Mutations in a nanobody directed at a Bacteroidota sorting domain

An aspartate in a surface loop was the most distinctive residue of the site, approached by the starting nanobody through both side chains and backbone. It belonged to a secretion system C-terminal sorting domain-containing protein from unclassified Bacteroidota, of which the sequence used may be a single domain. All structures here were modelled, and every effect on binding was judged by computation from the predicted interface, not measured.

Target: MFFVLFARSRLSYPNPSSGQVTVRYALPEAAHVEMALFDMLGRRMQELASESQSARSHRLTFDTEGLSSGMYFIHMRADDFTATQAVTIVK

Starting nanobody: QVQLVESGGGLVQAGGSLRLSCAASGRTISTFTMGWFRQAPGKEREIVGAIDLMFDITYYADSVRGRVTISRDYAQNTVYLQMNSLKPEDTAVYYCAAQVAGGAKRVTDPSDYDYWGQGTQVTVSS

Predicted complex (target, then binder):
Amino acid sequence: MFFVLFARSRLSYPNPSSGQVTVRYALPEAAHVEMALFDMLGRRMQELASESQSARSHRLTFDTEGLSSGMYFIHMRADDFTATQAVTIVK
Amino acid sequence: QVQLVESGGGLVQAGGSLRLSCAASGRTISTFTMGWFRQAPGKEREIVGAIDLMFDITYYADSVRGRVTISRDYAQNTVYLQMNSLKPEDTAVYYCAAQVAGGAKRVTDPSDYDYWGQGTQVTVSS
Repeated sequence: MFFVLFARSRLSYPNPSSGQVTVRYALPEAAHVEMALFDMLGRRMQELASESQSARSHRLTFDTEGLSSGMYFIHMRADDFTATQAVTIVK
Repeated sequence: QVQLVESGGGLVQAGGSLRLSCAASGRTISTFTMGWFRQAPGKEREIVGAIDLMFDITYYADSVRGRVTISRDYAQNTVYLQMNSLKPEDTAVYYCAAQVAGGAKRVTDPSDYDYWGQGTQVTVSS
């Protein structure tokens, strides 16, 4: 299993300071998914998912409002499977 | 170039408690996932629990859930396995293992762990 992150602050008129991060991943089997965003110090910034999900490709989008520009980590656990992906947020 | 040394095993009566230690040397453990496995005679090595030290996230096998707790002491470069309400079926050699950072992995799969300790025997008498 693998997920791809593409993170960028997108200008949104009339709110140019807002931005989104899209997370794409695939589950080879149905699982309970816990996904959260962490900063470089390992501090939990926000929960992204906490739910059962089916065996397919998934797409999750979250708002970066309230986050500074910088490097963050998206950590996913799907039952006993774990993955971590660095993401750079630009504002 | 990571060395792991388990300690704290021994003989304990059913219902008792035991704390195992896993001291690491060579590298700091602060970004590793550390796993505790056990192997009873004639059985396959199985997960007991794991901790992702970078994010402080734990996993426990169903067979021990509610009876074990993993903790750590970064100053000693050590993780611990506290086992309570021990049963004769908990009798096994207990191993500490480390997944160094990178990639997607299964916390329950011994082949996904890069470094292993020698093991410490836990025997639970009735």

Residues were numbered sequentially along each chain, without an antibody numbering scheme. At the start, binder M54, F55 and I57 in CDR2 covered a largely aromatic patch on the target's strands, made up of F38, F73, H75 and T84. In CDR3, binder K105 and V107 formed backbone hydrogen bonds with target T82 and D80, the loop aspartate, which also met binder Y59, R106 and T108. Each round mutated the working design, meaning the best nanobody up to that point, and was compared with it.

Round 1 combined F55W in CDR2 with A104S in CDR3 and came out behind in the prediction. Binder F55 had rested on target F38, F73, H75 and T84, and A104 on target F81. The variant could not be placed reliably, so its contacts were unknown. Either the larger ring or the added hydroxyl could have been responsible, and neither was kept.

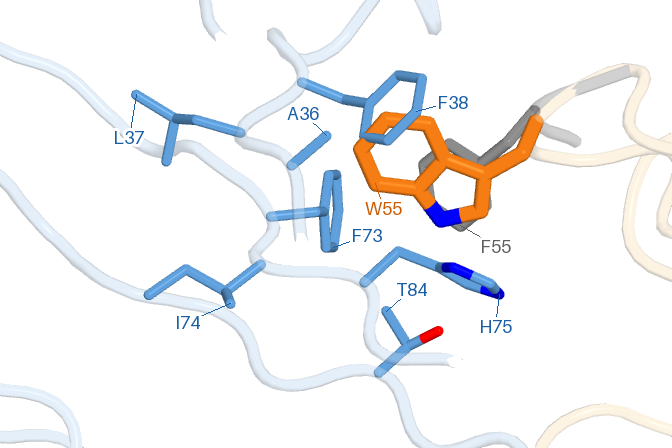
F55W near target F38, F73, H75 and T84, with the variant laid onto the earlier pose, the old side chain in gray, the new one in orange and target residues in blue. Throughout, dashed lines are the polar contacts of just the one model drawn; only those that persist from model to model count as bonds in the text.

In round 2, K105Y in CDR3 left predicted binding about the same and was not adopted. Tyrosine made the same backbone hydrogen bond to target T82 as lysine, an interaction that needs no particular side chain. CDR2 rearranged without net benefit: binder D52 and M54 gained contacts with target H75, while F55 left target F73 and T84.

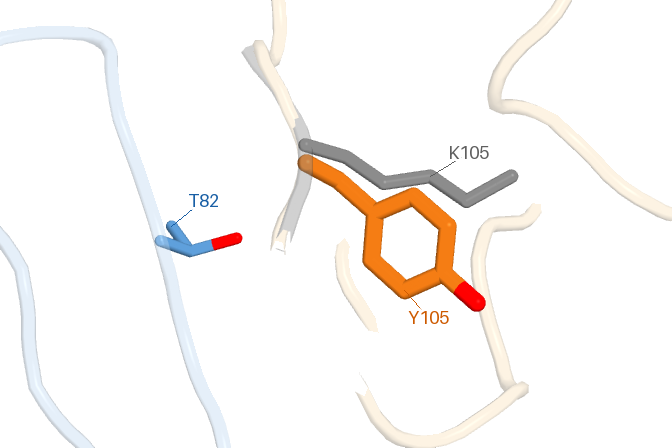
K105Y beside target T82.

T108S in CDR3, tested in round 3, was expected neither to help nor to hurt. Serine, like threonine, lay against target D80 and hydrogen-bonded to it, suggesting that the shared hydroxyl mattered more than the methyl group. Threonine was retained.

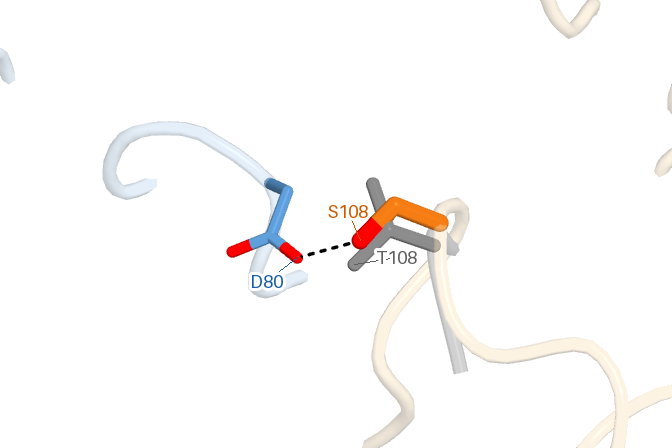
T108S beside target D80.

Round 4 introduced A104Y, which was predicted to impair binding. The small alanine had sat against target F81, whereas the tyrosine variant had no dependable pose. A large ring may not have fitted so close to the stretch where the two backbones paired, and the mutation was discarded.

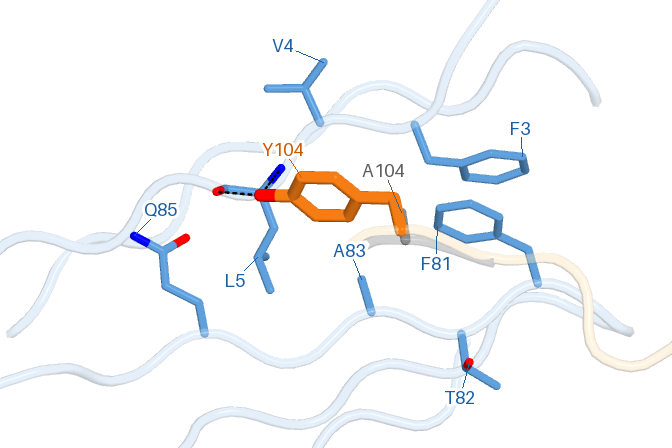
A104Y near target F81, T82 and A83.

F55W returned on its own in round 5 and came out behind in the prediction. Again no trustworthy arrangement replaced the phenylalanine's contacts with target F38, F73, H75 and T84. Tryptophan, perhaps too bulky for this patch, was thus enough to account for round 1, leaving the effect of A104S unknown. Phenylalanine stayed.

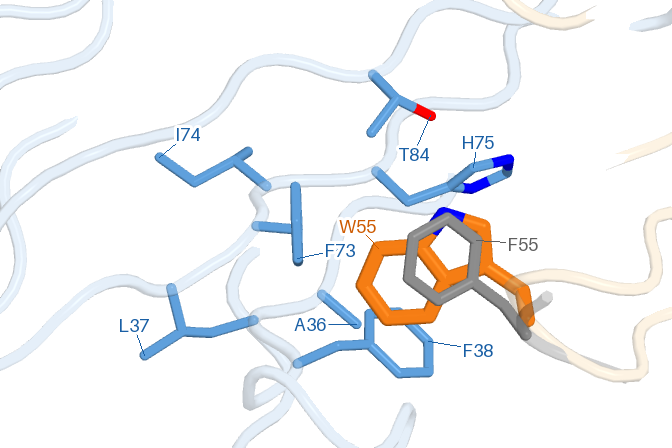
F55W near target F38, F73, H75 and T84, with the variant laid onto the earlier pose.

For round 6, D52S in CDR2 made little difference to predicted binding and was set aside. The aspartate had only grazed target H75, and serine made no lasting contact, so there was apparently little to lose in this pose. Binder Y59 also came away from target D80.

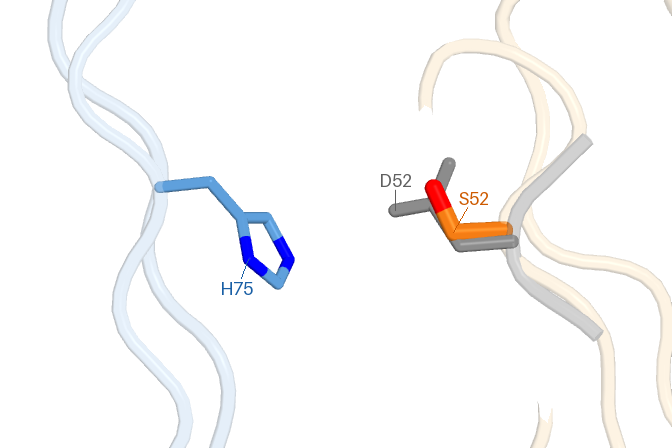
D52S near target H75.

Round 7 tested Y59W in CDR2, which finished level in the prediction. Tyrosine had leaned on target D80; tryptophan also reached target R77 and hydrogen-bonded to the backbone of target D79. The position had room for a larger ring, but the extra contacts brought no evident advantage, and tyrosine remained.

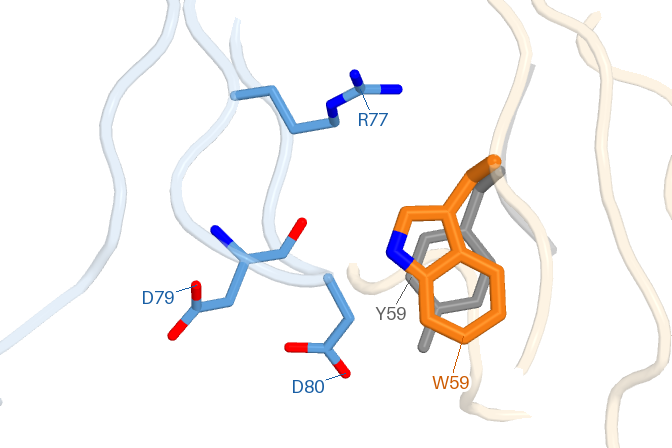
Y59W with target R77, D79 and D80.

With S111D in CDR3, round 8 left predicted binding essentially unchanged. Neither serine nor aspartate engaged the target persistently, so the new charge had no partner there. Binder Y59 again lost touch with target D80 at no apparent cost. The mutation was not kept.

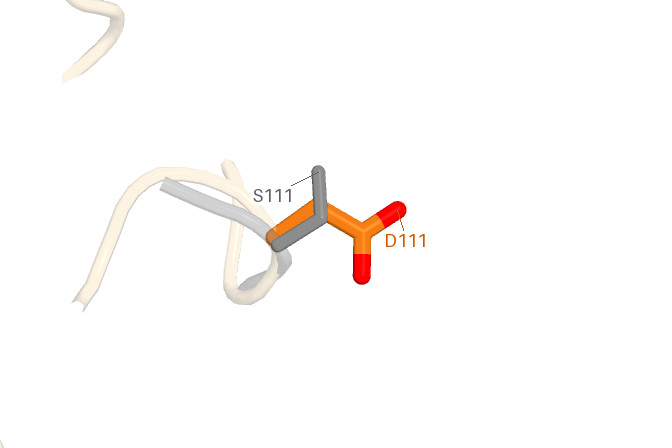
S111D, with no target residue close enough to be drawn.

Round 9 introduced A101P in CDR3 and was predicted to improve binding. Alanine had made no stable contact, whereas proline settled against target T84, and the pose shifted. Binder D52 gained a hydrogen bond to target H75, and M54 reached target F38 and formed a backbone hydrogen bond with target R44. Binder F55 left target F73 and T84, and I57 left target H75. Because round 2 had shown a similar CDR2 rearrangement without benefit, the gain may have come from proline itself, whose ring restricts the backbone and could have steadied CDR3. A101P entered the working design.

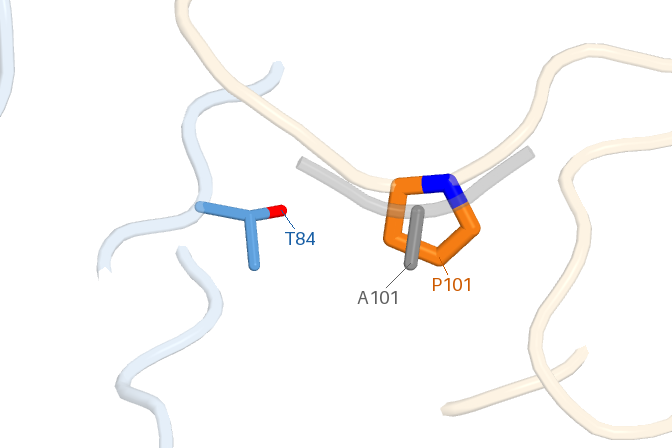
A101P beside target T84, with the earlier binder laid onto the variant's pose.

In round 10, I57K in CDR2 came out ahead in the prediction and was carried forward. In the shifted pose, isoleucine had lain against target E34 and R77, a hydrophobic group among charged ones. Lysine preserved that packing and added a salt bridge to target E34, the likeliest source of the gain. In CDR1, binder S30 acquired a hydrogen bond to the backbone of target L41, and T31 met target F73. Binder M54 lost its bond to target R44, and P101 its contact with target T84.

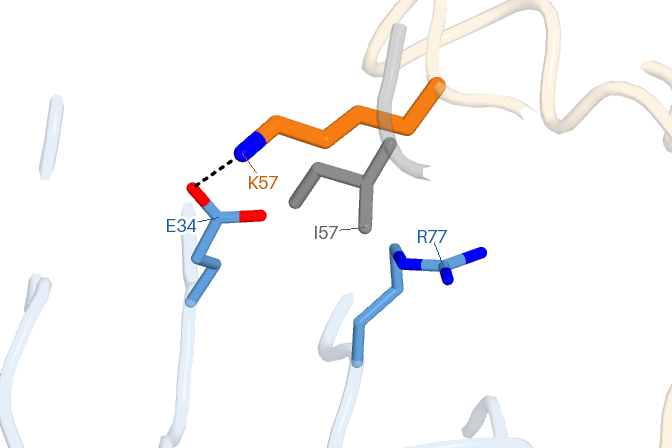
I57K with target E34 and R77.

M34V in CDR1, the mutation of round 11, was expected to hurt binding severely and was rejected. Neither side chain held a contact with the target. Binder T31 and M54 both lost target F73, although P101 regained target T84. This position usually points into a nanobody's core, so the shorter, branched valine may have altered the support beneath the loops.

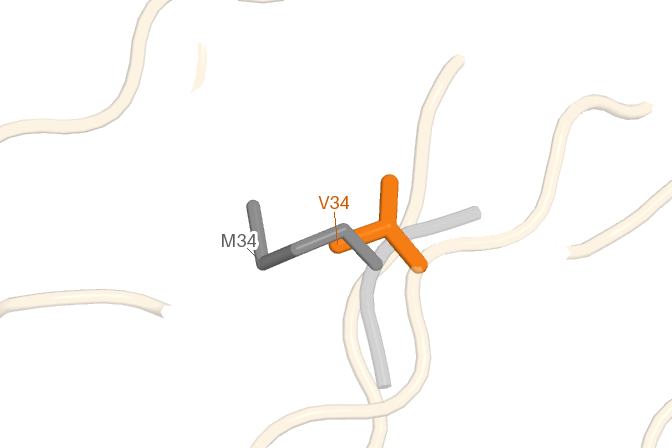
Binder M34V, with no target residue near enough to be shown.

Round 12 paired Q99I/V107I, both in CDR3, and was predicted to improve binding. Binder residue 99 only brushed target T82, before and after. I107 kept the valine's backbone hydrogen bond and packing with target D80, and its extra carbon extended the packing to target T82. Binder P101 returned to target T84, whose backbone now paired with binder G102 instead of G103. Closer packing at 107 was a plausible explanation, but neither mutation was tested alone. Both joined the working design.

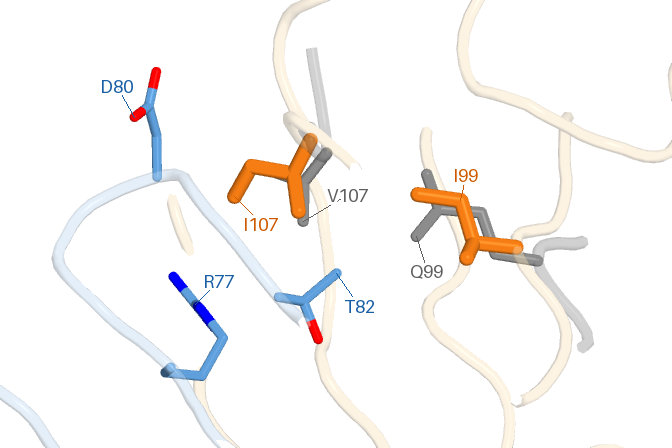
Q99I/V107I with target R77, D80 and T82.

In round 13, F55Y/R106S fell far behind in the prediction. Binder F55 by then occupied a pocket lined by target E34, M35, A36, F38, R44, H75, M76 and R77. Tyrosine stayed there and hydrogen-bonded to the backbone of target M35 and A36, but packed less extensively. In CDR3, serine still touched target F81 but gave up the arginine's salt bridge and packing with target D80, and binder T108 lost its hydrogen bond to that aspartate. A weakened hold on target D80 and the cost of burying a hydroxyl could both have contributed. Neither mutation was kept.

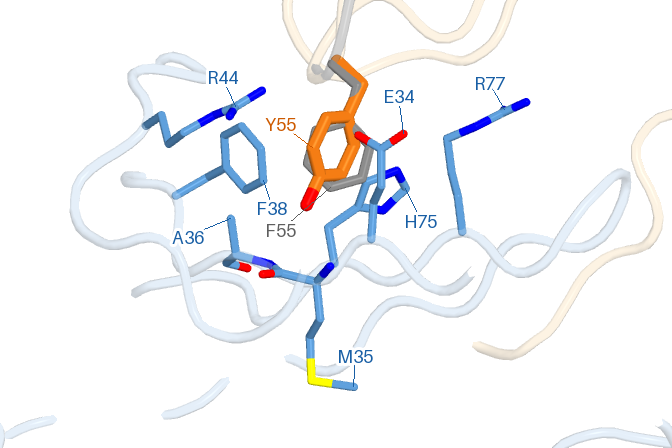
F55Y among target E34, M35, A36, F38, R44, H75 and R77.

K105R in round 14 had no clear effect on predicted binding. Arginine preserved the backbone hydrogen bond to target T82 and added some packing against it. As with tyrosine earlier, the backbone appeared to do the work at this position, and lysine stayed.

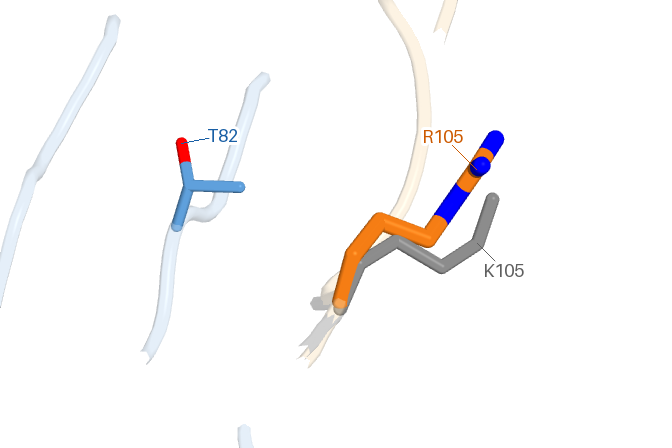
K105R beside target T82.

Round 15 combined S30A/A104V and drew level with the working design in the prediction. Alanine at 30 could not make the serine's hydrogen bond to the backbone of target L41. Valine at 104, like alanine, only skimmed target T82 and A83, and came lightly against target V4 and F81 as well. Unless their effects cancelled, the hydrogen bond was dispensable and a modest enlargement at 104 was tolerated. The pair was not adopted.

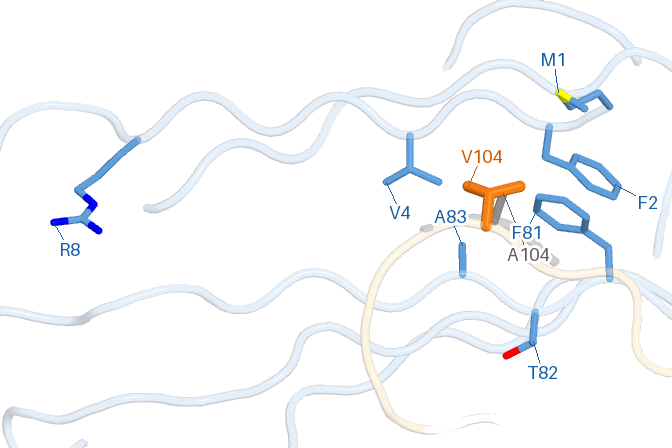
A104V near target V4, F81, T82 and A83.

In round 16, K57R was expected to bind about as well as the working design. Arginine maintained the salt bridge to target E34, though not the lysine's packing against it. This supported the inference that positive charge was the useful feature. Lysine was retained.

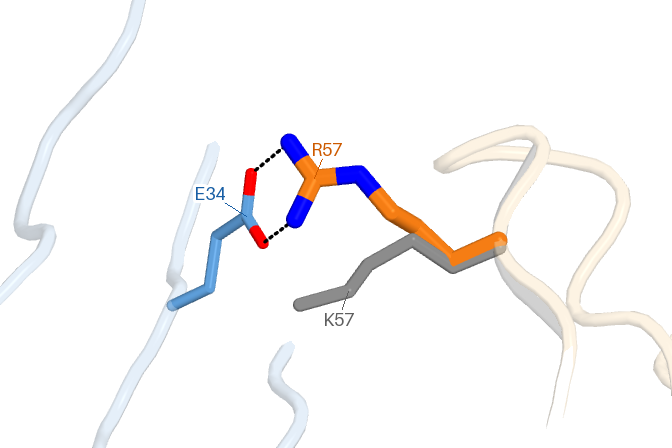
K57R beside target E34.

Round 17 tested G102R/R106S in CDR3, which was predicted to impair binding. R102 only grazed target T84, and the glycine's backbone hydrogen bond passed to binder G103, a swap also seen without penalty in rounds 14 and 15. S106 again kept target F81 while losing target D80, and binder S30 and T31 came away from target L41 and F73. Both variants containing R106S had now fallen behind, which pointed to the lost salt bridge, although that mutation was never isolated. The working design was unchanged.

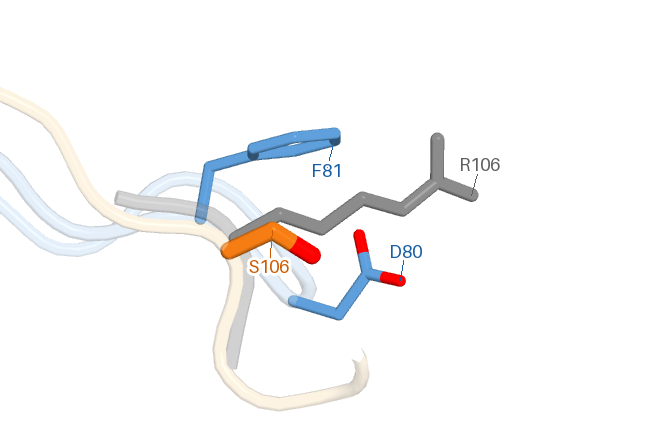
R106S with target D80 and F81.

T31I in CDR1, examined in round 18, left predicted binding much as it was. Isoleucine rested on target F73 just as threonine had, and its greater hydrophobicity brought no evident benefit. It was not carried forward.

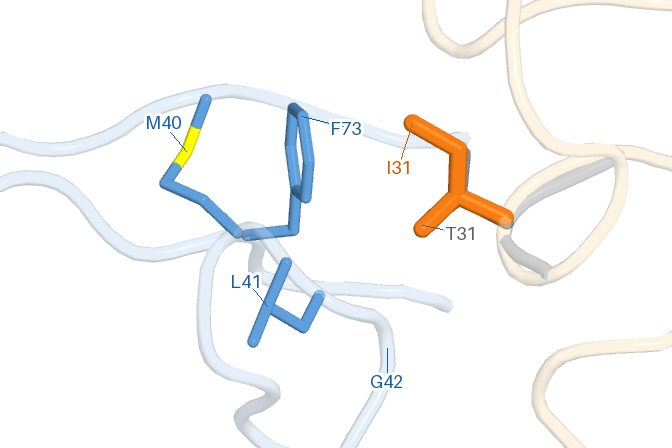
T31I near target M40, L41, G42 and F73.

The best design overall carried I57K/Q99I/A101P/V107I. It came out far ahead of the starting nanobody in the prediction, and its interface was modelled with confidence.

Final nanobody: QVQLVESGGGLVQAGGSLRLSCAASGRTISTFTMGWFRQAPGKEREIVGAIDLMFDKTYYADSVRGRVTISRDYAQNTVYLQMNSLKPEDTAVYYCAAIVPGGAKRITDPSDYDYWGQGTQVTVSS

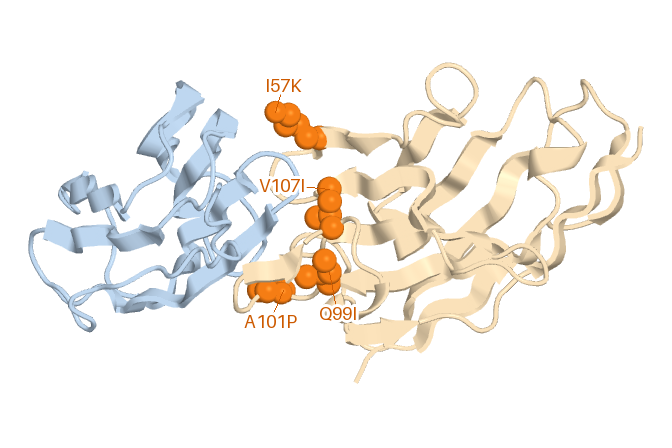
The final complex, with the target in pale blue, the binder in pale orange and the side chains that differ from the start as orange spheres.

Taken together, the predictions favored a binder that held the target's aromatic patch with CDR2 and paired CDR3 with the backbone of target D80, T82 and T84. In CDR2 they favored phenylalanine at 55, in the pocket around target F38 and H75, and lysine or arginine at 57, opposite target E34. Binder M54 and D52 completed this face, with D52 bonding to target H75 and R77, although it was only varied before those bonds formed. In CDR3 the predictions favored proline at 101, against target F73 and T84, and isoleucines at 99 and 107 as a pair. Target D80 appeared best served by arginine at 106 and a small hydroxyl-bearing residue at 108. Binder positions 30, 31, 59, 105 and 111 tolerated the replacements tried.

The predictions disfavored tryptophan at 55 and tyrosine at 104, both tested in the starting pose, and valine in place of binder M34, even though that residue made no lasting contact with the target. Serine at 106 was disfavored alongside either F55Y or G102R. Extra contacts alone did not ensure a predicted gain, and the individually supported improvements came from a rigid residue in CDR3 and a complementary charge in CDR2.